# Nanobody substitutions at the surface of a plant acyl carrier protein

The target was mitochondrial acyl carrier protein 2 from Magnoliopsida.

Target sequence: MAARGAMLRYLRVNVNPTIQNPRECVLPFSILLRRFSEEVRGSFLDKSEVTDRVLSVVKNFQKVDPSKVTPKANFQNDLGLDSLDSVEVVMALEEEFGFEIPDNEADKIQSIDLAVDFIASHPQAK

Starting nanobody, numbered sequentially rather than by an antibody scheme: QVQLVESGGALVQPGGSLRLSCAASGRDFSRYRMRWYRQAPGKEREWVAYIDESGRRILYEDSVKGRFTISRDDARNTVYLQMNSLKPEDTAVYYCAAVEGFGSRMPMYWGQGTQVTVSS

Computed backbone of the complex, before any changes:
């Protein structure tokens, strides 16, 4: 597995001195196929990891009582967040997981378990 | 920390317009996400409008959408709320708020408010 990362980094520099014989390219087909599979299918985060990270993000909001932050807590009913606060929670989750959540999907994320379900089902989440 | 001062609140007739200003001092204004809130007598404070650091993401509460416009001028460290077609139910103290960053704490800073009264 370490060779996969090295091969990708190697390609980024386009080391031409080794290309005088292209049929003997040092990039084995199995490594290229594996990378292609990972990029096409994505790599889903573990749901337990997503839950822990979502809980941590929500607990950082000053308005939120950390003792009320449970895996099923509703942003408005349980945590006292208004609709703008809820949008800001989603924006904080975008930053934490490194991907953008479309506005129409963001509107549906009104609880921690809904956020976890969405993020865990999204292969771009990191 | 940032200090926020609202201005522009006044008494106006229904259907009238006002422009509120929120001047920020103390820190780099371009890092803040800015909000307007309002609080009518006996009511809980409610958000009105939001603008992010870049000025590209703008949100409005449903009852003001189409009537109110939030904008920011980072060169003057000022956020504006243009309020058109004002109604008696818009009567409230209007507050500016600034939110810094994501991740840790996300502190929110508040102004002292400016009174808007809409009555005939």
């Amino acid at each position: 597995m370490a060779a996969r990362g090295a091969m990708l980094r190697y390609l980024r520099v386009n080391v031409n001195p080794t290309i005088q014989n292209p049929r003997e390219c040092v990039l084995p087909f199995s490594i290229l196929l594996r990378r292609f599979s990972e990029e096409v299918r994505g790599s889903f985060l573990d749901k337990s990891e997503v839950t822990d990270r979502v809980l941590s993000v929500v607990k950082n909001f000053q308005k939120v009582d950390p003792s009320k932050v449970t895996p099923k807590a509703n942003f408005q009913n349980d945590l006292g967040l208004d609709s703008l606060d809820s949008v800001e929670v989603v924006m904080a989750l975008e930053e934490e997981f490194g991907f953008e959540i479309p506005d129409n999907e963001a509107d549906k994320i009104q609880s921690i378990d809904l956020a976890v379900d969405f993020i865990a089902s999204h292969p771009q989440a990191k | 920390q940032v200090q926020l001062v609202e201005s522009g609140g006044a008494l106006v007739q229904p259907g009238g317009s006002l422009r509120l200003s929120c001047a920020a001092s103390g820190r780099d204004f371009s890092r803040y996400r800015m909000r307007w809130y309002r609080q009518a007598p006996g009511k809980e404070r409610e958000w009105v409008a939001y603008i992010d650091e870049s000025g590209r993401r703008i949100l409005y509460e449903d009852s003001v959408k189409g009537r109110f416009t939030i904008s920011r001028d980072d060169a003057r460290n000022t956020v504006y709320l243009q309020m058109n077609s004002l109604k008696p139910e818009d009567t409230a103290v209007y507050y500016c708020a600034a939110v810094e960053g994501f991740g840790s704490r996300m502190p929110m800073y508040w102004g002292q408010g400016t009174q808007v009264t809409v009555s005939s």

Every structure described here, and every gain, loss or lack of change, was estimated by computation rather than measured.

## CDR1, CDR2 and the target helix around Leu84

The first variant combined Arg35Lys and Arg105His in the nanobody and was predicted to bind far worse than the starting design. Arg35, in CDR1, had rested against target Leu84 and formed salt bridges with Asp85 and Glu88, whereas Arg105, in CDR3, had only grazed the target. The variant could not be placed reliably. Lysine keeps the charge but lacks arginine's broad guanidinium group, a plausible cause, although the two substitutions were not separated.

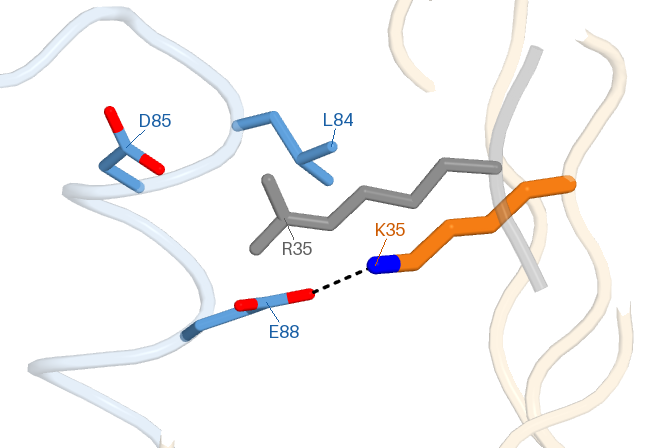
Arg35Lys beside target Leu84, Asp85 and Glu88, with the old side chain in gray, the new one in orange and target residues in blue. Dashes in these pictures mark polar contacts in a single prediction; some don't hold up in repeat predictions, and the text doesn't count them.

Leu59Ile with Pro107Arg was favored by the calculation and became the baseline. Binder residue 59, in CDR2, lay against target Val87 before and after, and Arg107 in CDR3 found no stable partner. However, the nanobody shifted. Its Arg33 reached target Met91, its Tyr50 reached Val87, and its framework Trp47 moved a hydrogen bond from Ser83 to Asp82. Binder Arg35 and Met106 lost target Asp85 and Phe61, respectively. The gain may have come from this reseating.

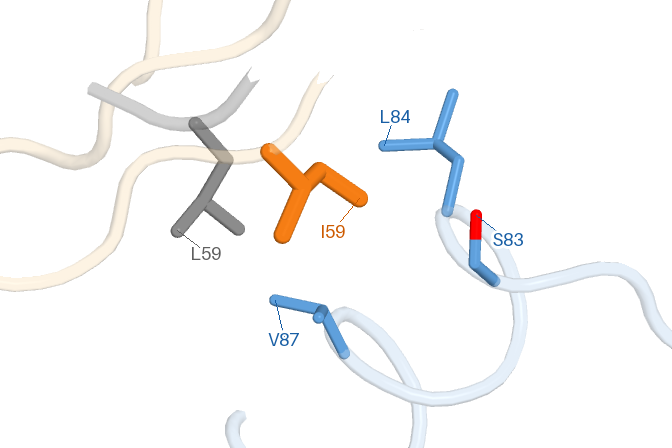
Leu59Ile with target Ser83, Leu84 and Val87.

## CDR3 and the surface from Asn60 to Met91

Gly103Gln, alone in CDR3, was predicted to be harmful. The glycine had merely brushed target Asn60 and Phe61; glutamine packed against both and hydrogen-bonded to the backbone of target Val57. These added contacts did not explain the result. Perhaps the loop needed glycine's conformational freedom, or burying an amide cost more than it returned.

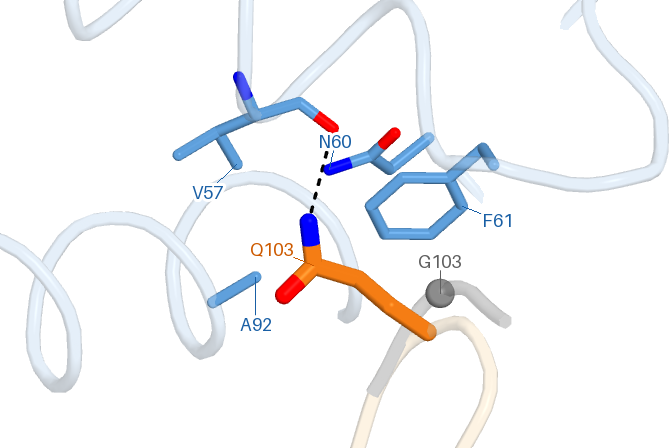
Gly103Gln with target Val57, Asn60, Phe61 and Ala92.

A variant carrying Tyr50Met, Ser54Gly and Phe102Tyr was predicted to bind far better, and all three substitutions entered the baseline. In CDR2, Met50 retained the tyrosine's packing against target Leu84 and Met91 but gave up Val87 and Glu88, while residue 54 had no lasting contact in either form. In CDR3, Tyr102 covered target Met91, Ala92 and Glu95, as phenylalanine had. Elsewhere, binder Arg56 gained a salt bridge to target Glu100, and binder Ser104 a hydrogen bond to target Asn60. A slimmer, flexible residue 50 may have let the loops settle, but this variant alone could not assign the credit.

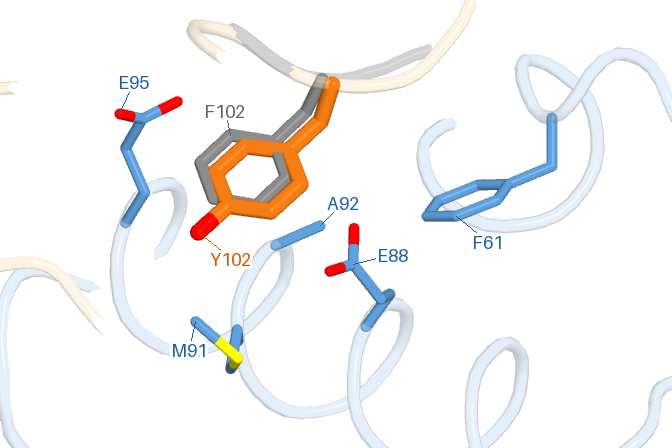
Phe102Tyr with target Phe61, Glu88, Met91, Ala92 and Glu95.

The calculation strongly disfavored the combination of Met50Tyr, Ile59Leu and Tyr102Leu. The restored Tyr50 touched target Val87 in place of Met91, and Leu59 no longer reached target Ser83, although Leu102 kept the aromatic ring's partners. The salt bridge between binder Arg56 and target Glu100 also disappeared. With two reversions involved, the leucine at 102 could not be judged on its own.

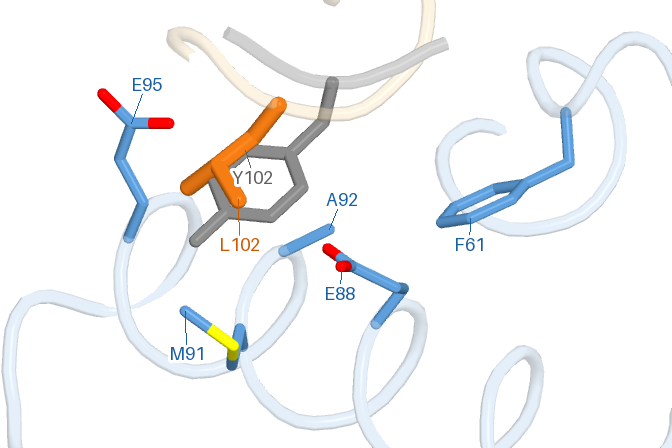
Tyr102Leu with target Phe61, Glu88, Met91, Ala92 and Glu95.

Ser104Gly with Met106Ser, both in CDR3, was predicted to be harmless but offered no clear gain, so the baseline stood. Ser104 had hydrogen-bonded to target Asn60, including backbone to backbone, whereas glycine only skimmed it. Binder residue 106 had no persistent contact either way. The bonds to Asn60 therefore seemed dispensable, as polar contacts can be when water readily replaces them.

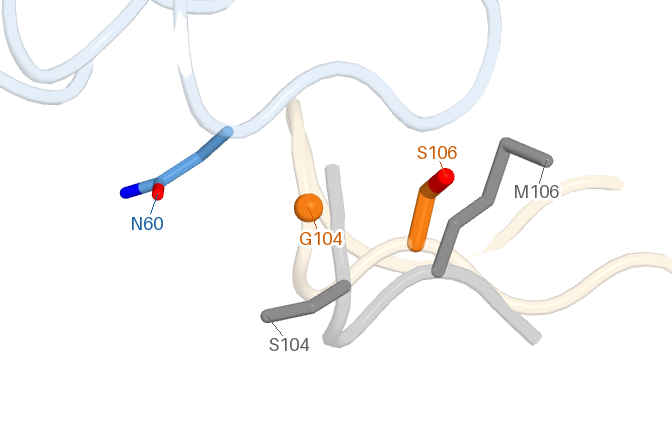
Ser104Gly and Met106Ser with target Asn60.

## The acidic residues and their hydrophobic neighbors

Arg57Lys with Gly103Met was predicted to bind much worse. Arg57, in CDR2, had lain across target Val87 and Met91, paired with Glu94 and Asp103, and hydrogen-bonded to the backbone of Ile101. Lysine kept the packing and the Asp103 bridge but lost Glu94 and Ile101, suggesting that charge alone could not replace a guanidinium group. Binder Met103 added packing against target Val57, Asn60, Phe61 and Ala92, yet may have shared the blame, given the earlier glutamine result.

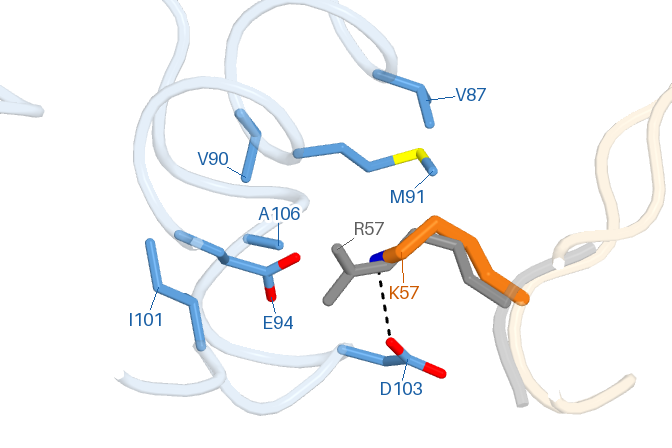
Arg57Lys with target Val87, Val90, Met91, Glu94, Ile101, Asp103 and Ala106.

Together, Arg33Lys, Arg35Ile and Arg56Asn were predicted to be very harmful. In the baseline, both CDR1 arginines had formed salt bridges with target Glu88, while Arg56 in CDR2 had engaged target Glu94, Glu100, Asp103 and the Ile101 backbone. No trustworthy arrangement emerged for the variant. Removing positive charge opposite so acidic a surface was a likely cause, though the individual costs remained unknown.

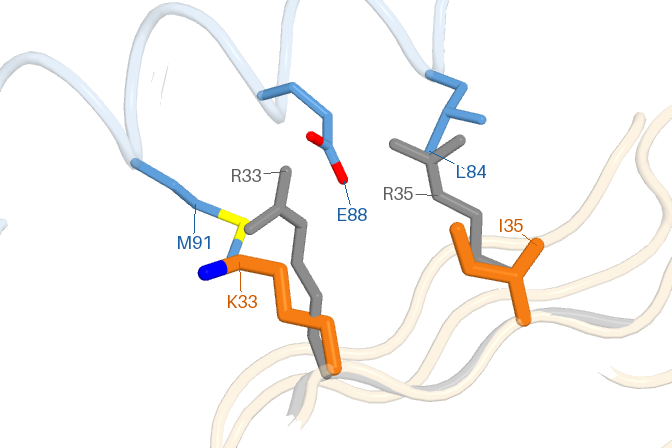
Arg35Ile and Arg33Lys, superimposed on the baseline's pose, with target Leu84, Glu88 and Met91.

Pairing Met50Tyr with Met106Arg was also heavily disfavored by the calculation. Binder Met50 had sat against target Leu84 and Met91, while Met106 had no regular partner. The new complex was too uncertain for its contacts to be read. Suspicion fell on the bulky ring returning to the interface, but an effect of Arg106 on CDR3 could not be excluded.

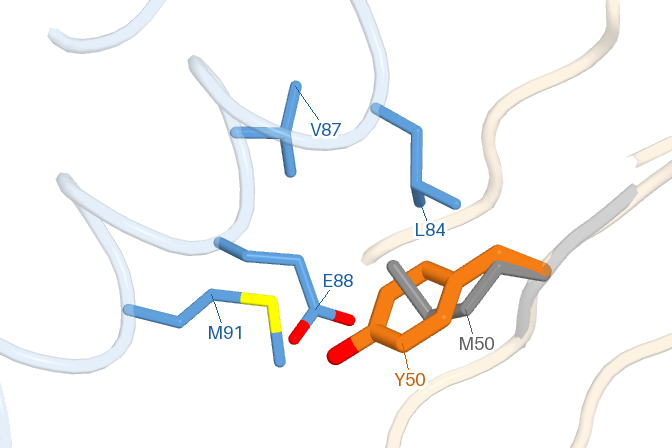
Met50Tyr, superimposed on the baseline's pose, with target Leu84, Val87, Glu88 and Met91.

With Arg56Ser and Tyr102Met, the nanobody was predicted to bind far worse. Serine made only glancing contact with target Asp103, forfeiting the arginine's salt bridges and its hydrogen bond to the Ile101 backbone. Binder Met102 still met target Met91 and Ala92 but no longer Glu95. The lost charge network looked like the larger injury, although losing the ring may have added to it.

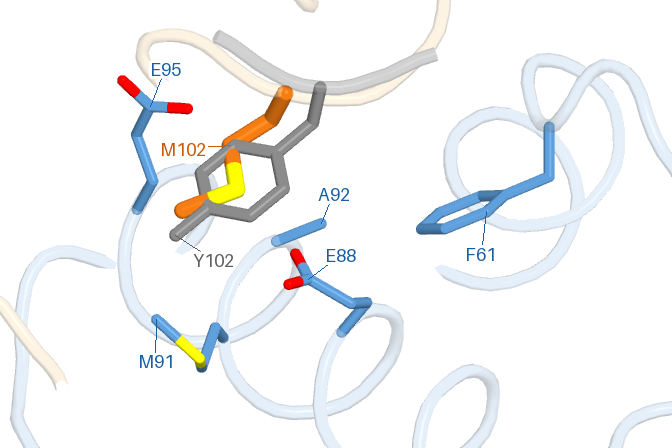
Tyr102Met with target Phe61, Glu88, Met91, Ala92 and Glu95.

The next variant, with Arg33Asn, Tyr102Phe and Ser104Thr, was strongly disfavored by the calculation. Short, neutral Asn33 lost both the packing and the salt bridge with target Glu88 and scarcely reached Met91. Binder Phe102 kept the tyrosine's partners, and Thr104 leaned on target Asn60 without hydrogen bonding. Since those bonds had already appeared expendable, the loss of Arg33 was the likeliest explanation.

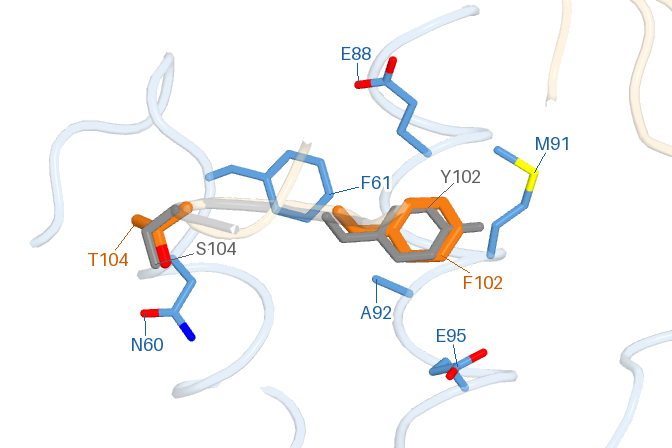
Tyr102Phe and Ser104Thr with target Asn60, Phe61, Glu88, Met91, Ala92 and Glu95.

Arg33Phe with Ser104Asp was predicted to be severely harmful. Binder Arg33 had held target Glu88 and binder Ser104 had held Asn60, but the variant had no dependable binding geometry. Phenylalanine cannot form a salt bridge, and aspartate brought negative charge toward an already acidic protein, so either could have contributed.

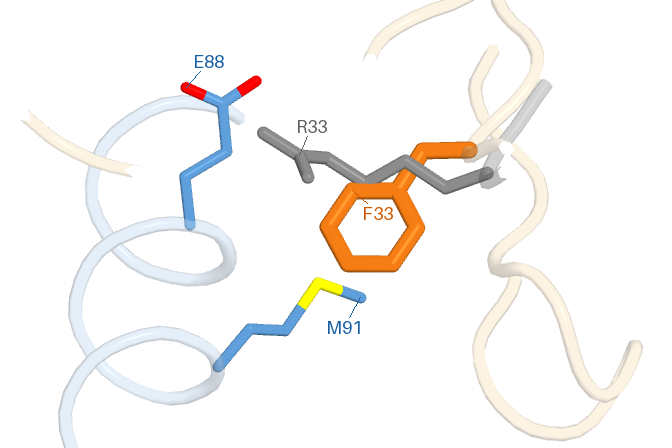
Arg33Phe with target Glu88 and Met91.

On its own, Arg57Gln gave a nanobody predicted to bind far worse. The arginine had linked the target's hydrophobic Val87 and Met91 with its Glu94, Asp103 and Ile101 backbone; with glutamine, the complex could not be modelled with confidence. This variant isolated the importance of binder position 57. Glutamine can donate hydrogen bonds, but presumably lacked the reach and charge that the site required.

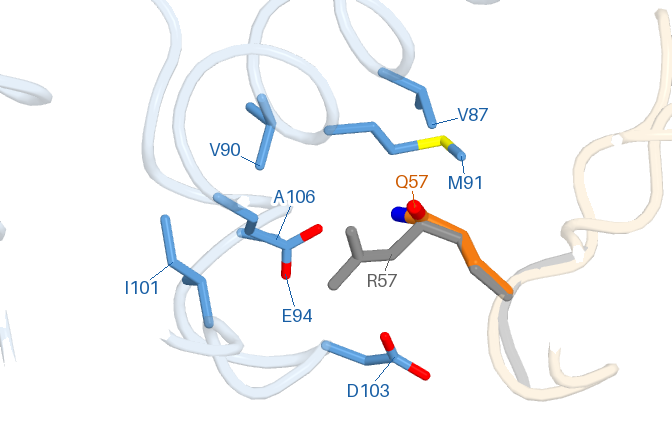
Arg57Gln, superimposed on the baseline's pose, with target Val87, Val90, Met91, Glu94, Ile101, Asp103 and Ala106.

## CDR2 and CDR3 around target Met91

Asp52Ser, in CDR2, was predicted to be helpful and was carried into the baseline. Both side chains made only marginal contact with target Met91, so the contacts offered no explanation. One reasonable inference was that removing a carboxylate eased longer-range repulsion from the target's acidic surface.

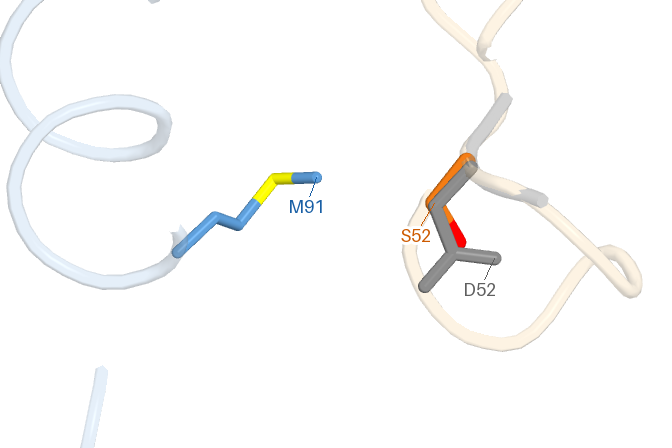
Asp52Ser with target Met91.

The calculation strongly disfavored Ile59Asn, Tyr102Ala and Gly103Thr together. Binder Ile59 had spanned target Ser83, Leu84 and Val87, of which asparagine kept only Val87. Binder Tyr102 had covered target Phe61, Met91, Ala92 and Glu95, while alanine hardly reached the last two. Thr103 gained packing against target Asn60. The variant probably suffered from stripping nonpolar surface out of two loops, with the replacement of glycine a possible further cost.

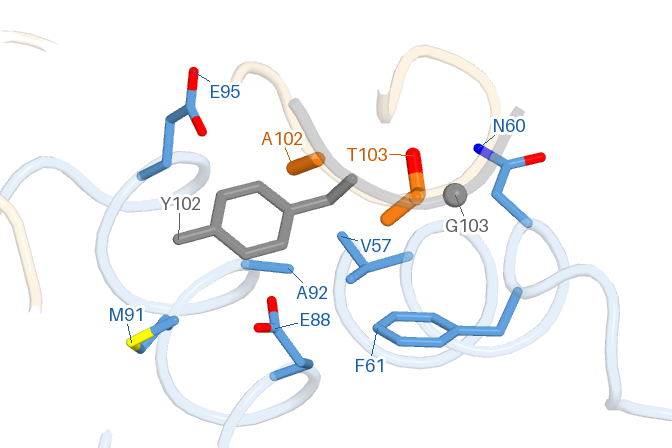
Tyr102Ala and Gly103Thr with target Val57, Asn60, Phe61, Glu88, Met91, Ala92 and Glu95.

Met50Tyr, this time alone, was predicted to be very harmful. Tyrosine added target Val87 and Glu88 to the methionine's partners, Leu84 and Met91. Yet binder Arg57 lost its packing against target Met91, binder Ile59 against Ser83, and binder Tyr102 against Phe61. The ring apparently won its own contacts at the expense of the wider fit. This supported a role for Met50 in the earlier large gain, and for Tyr50 in the two other variants that restored it.

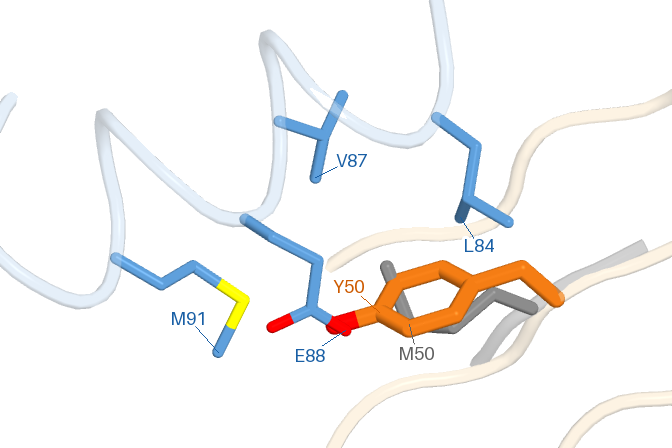
Met50Tyr with target Leu84, Val87, Glu88 and Met91.

With Tyr102Phe and Ser104Arg, the nanobody was predicted to bind about as well as the baseline, which was retained. Phe102 kept all the tyrosine's packing partners and added target Glu88. Arg104 preserved the backbone-to-backbone hydrogen bond with target Asn60 but not the serine's other bond to it. Unless opposing effects cancelled, neither hydroxyl group mattered much.

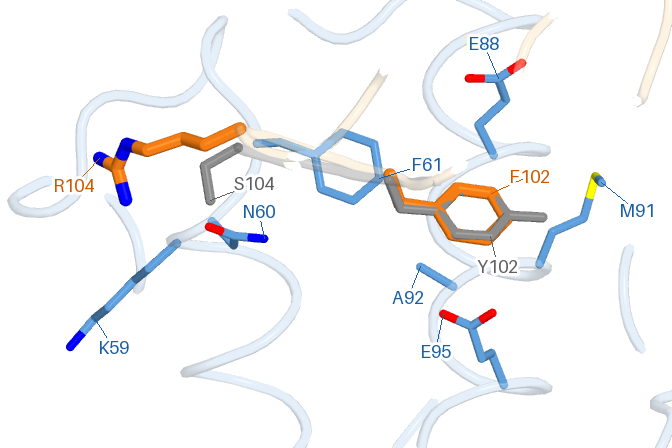
Tyr102Phe and Ser104Arg with target Lys59, Asn60, Phe61, Glu88, Met91, Ala92 and Glu95.

## The interface as a whole

The best design carried Tyr50Met, Asp52Ser, Ser54Gly, Leu59Ile, Phe102Tyr and Pro107Arg. It was predicted to bind far better than the starting nanobody, and its interface was modelled with confidence.

Final sequence: QVQLVESGGALVQPGGSLRLSCAASGRDFSRYRMRWYRQAPGKEREWVAMISEGGRRIIYEDSVKGRFTISRDDARNTVYLQMNSLKPEDTAVYYCAAVEGYGSRMRMYWGQGTQVTVSS

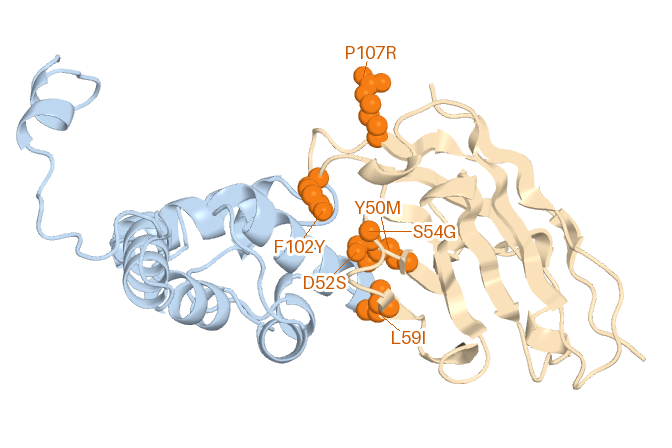
The whole final complex, with the target in pale blue, the binder in pale orange and the side chains that differ from the start as orange spheres.

The predictions favored a binder that covered the target's hydrophobic Leu84, Val87 and Met91 and met the surrounding carboxylates with arginines. Binder Arg33 and Arg35 converged on target Glu88, while binder Arg56 and Arg57 between them engaged target Glu94, Glu100, Asp103 and the Ile101 backbone. Every variant that replaced any of these arginines was strongly disfavored, even with lysine, although only Arg57 was tested alone.

For packing, the favored binder had flexible methionine at 50, an aliphatic residue such as isoleucine at 59, and an aromatic ring, tyrosine or phenylalanine, at 102. Its Trp47 contacted target Asp82 and Leu84 but was never varied. Neutral serine was preferred to aspartate at binder position 52, and glycine was best left at 103, whereas 104 and 106 tolerated some change.

The calculations argued against trimming the interface arginines, placing tyrosine at 50, shrinking the ring at 102 and, more tentatively, bringing negative charge near the target. They also cautioned against enlarging a side chain simply to add contacts: both Tyr50 and Gln103 in the binder touched more of the target, and both were predicted to weaken binding.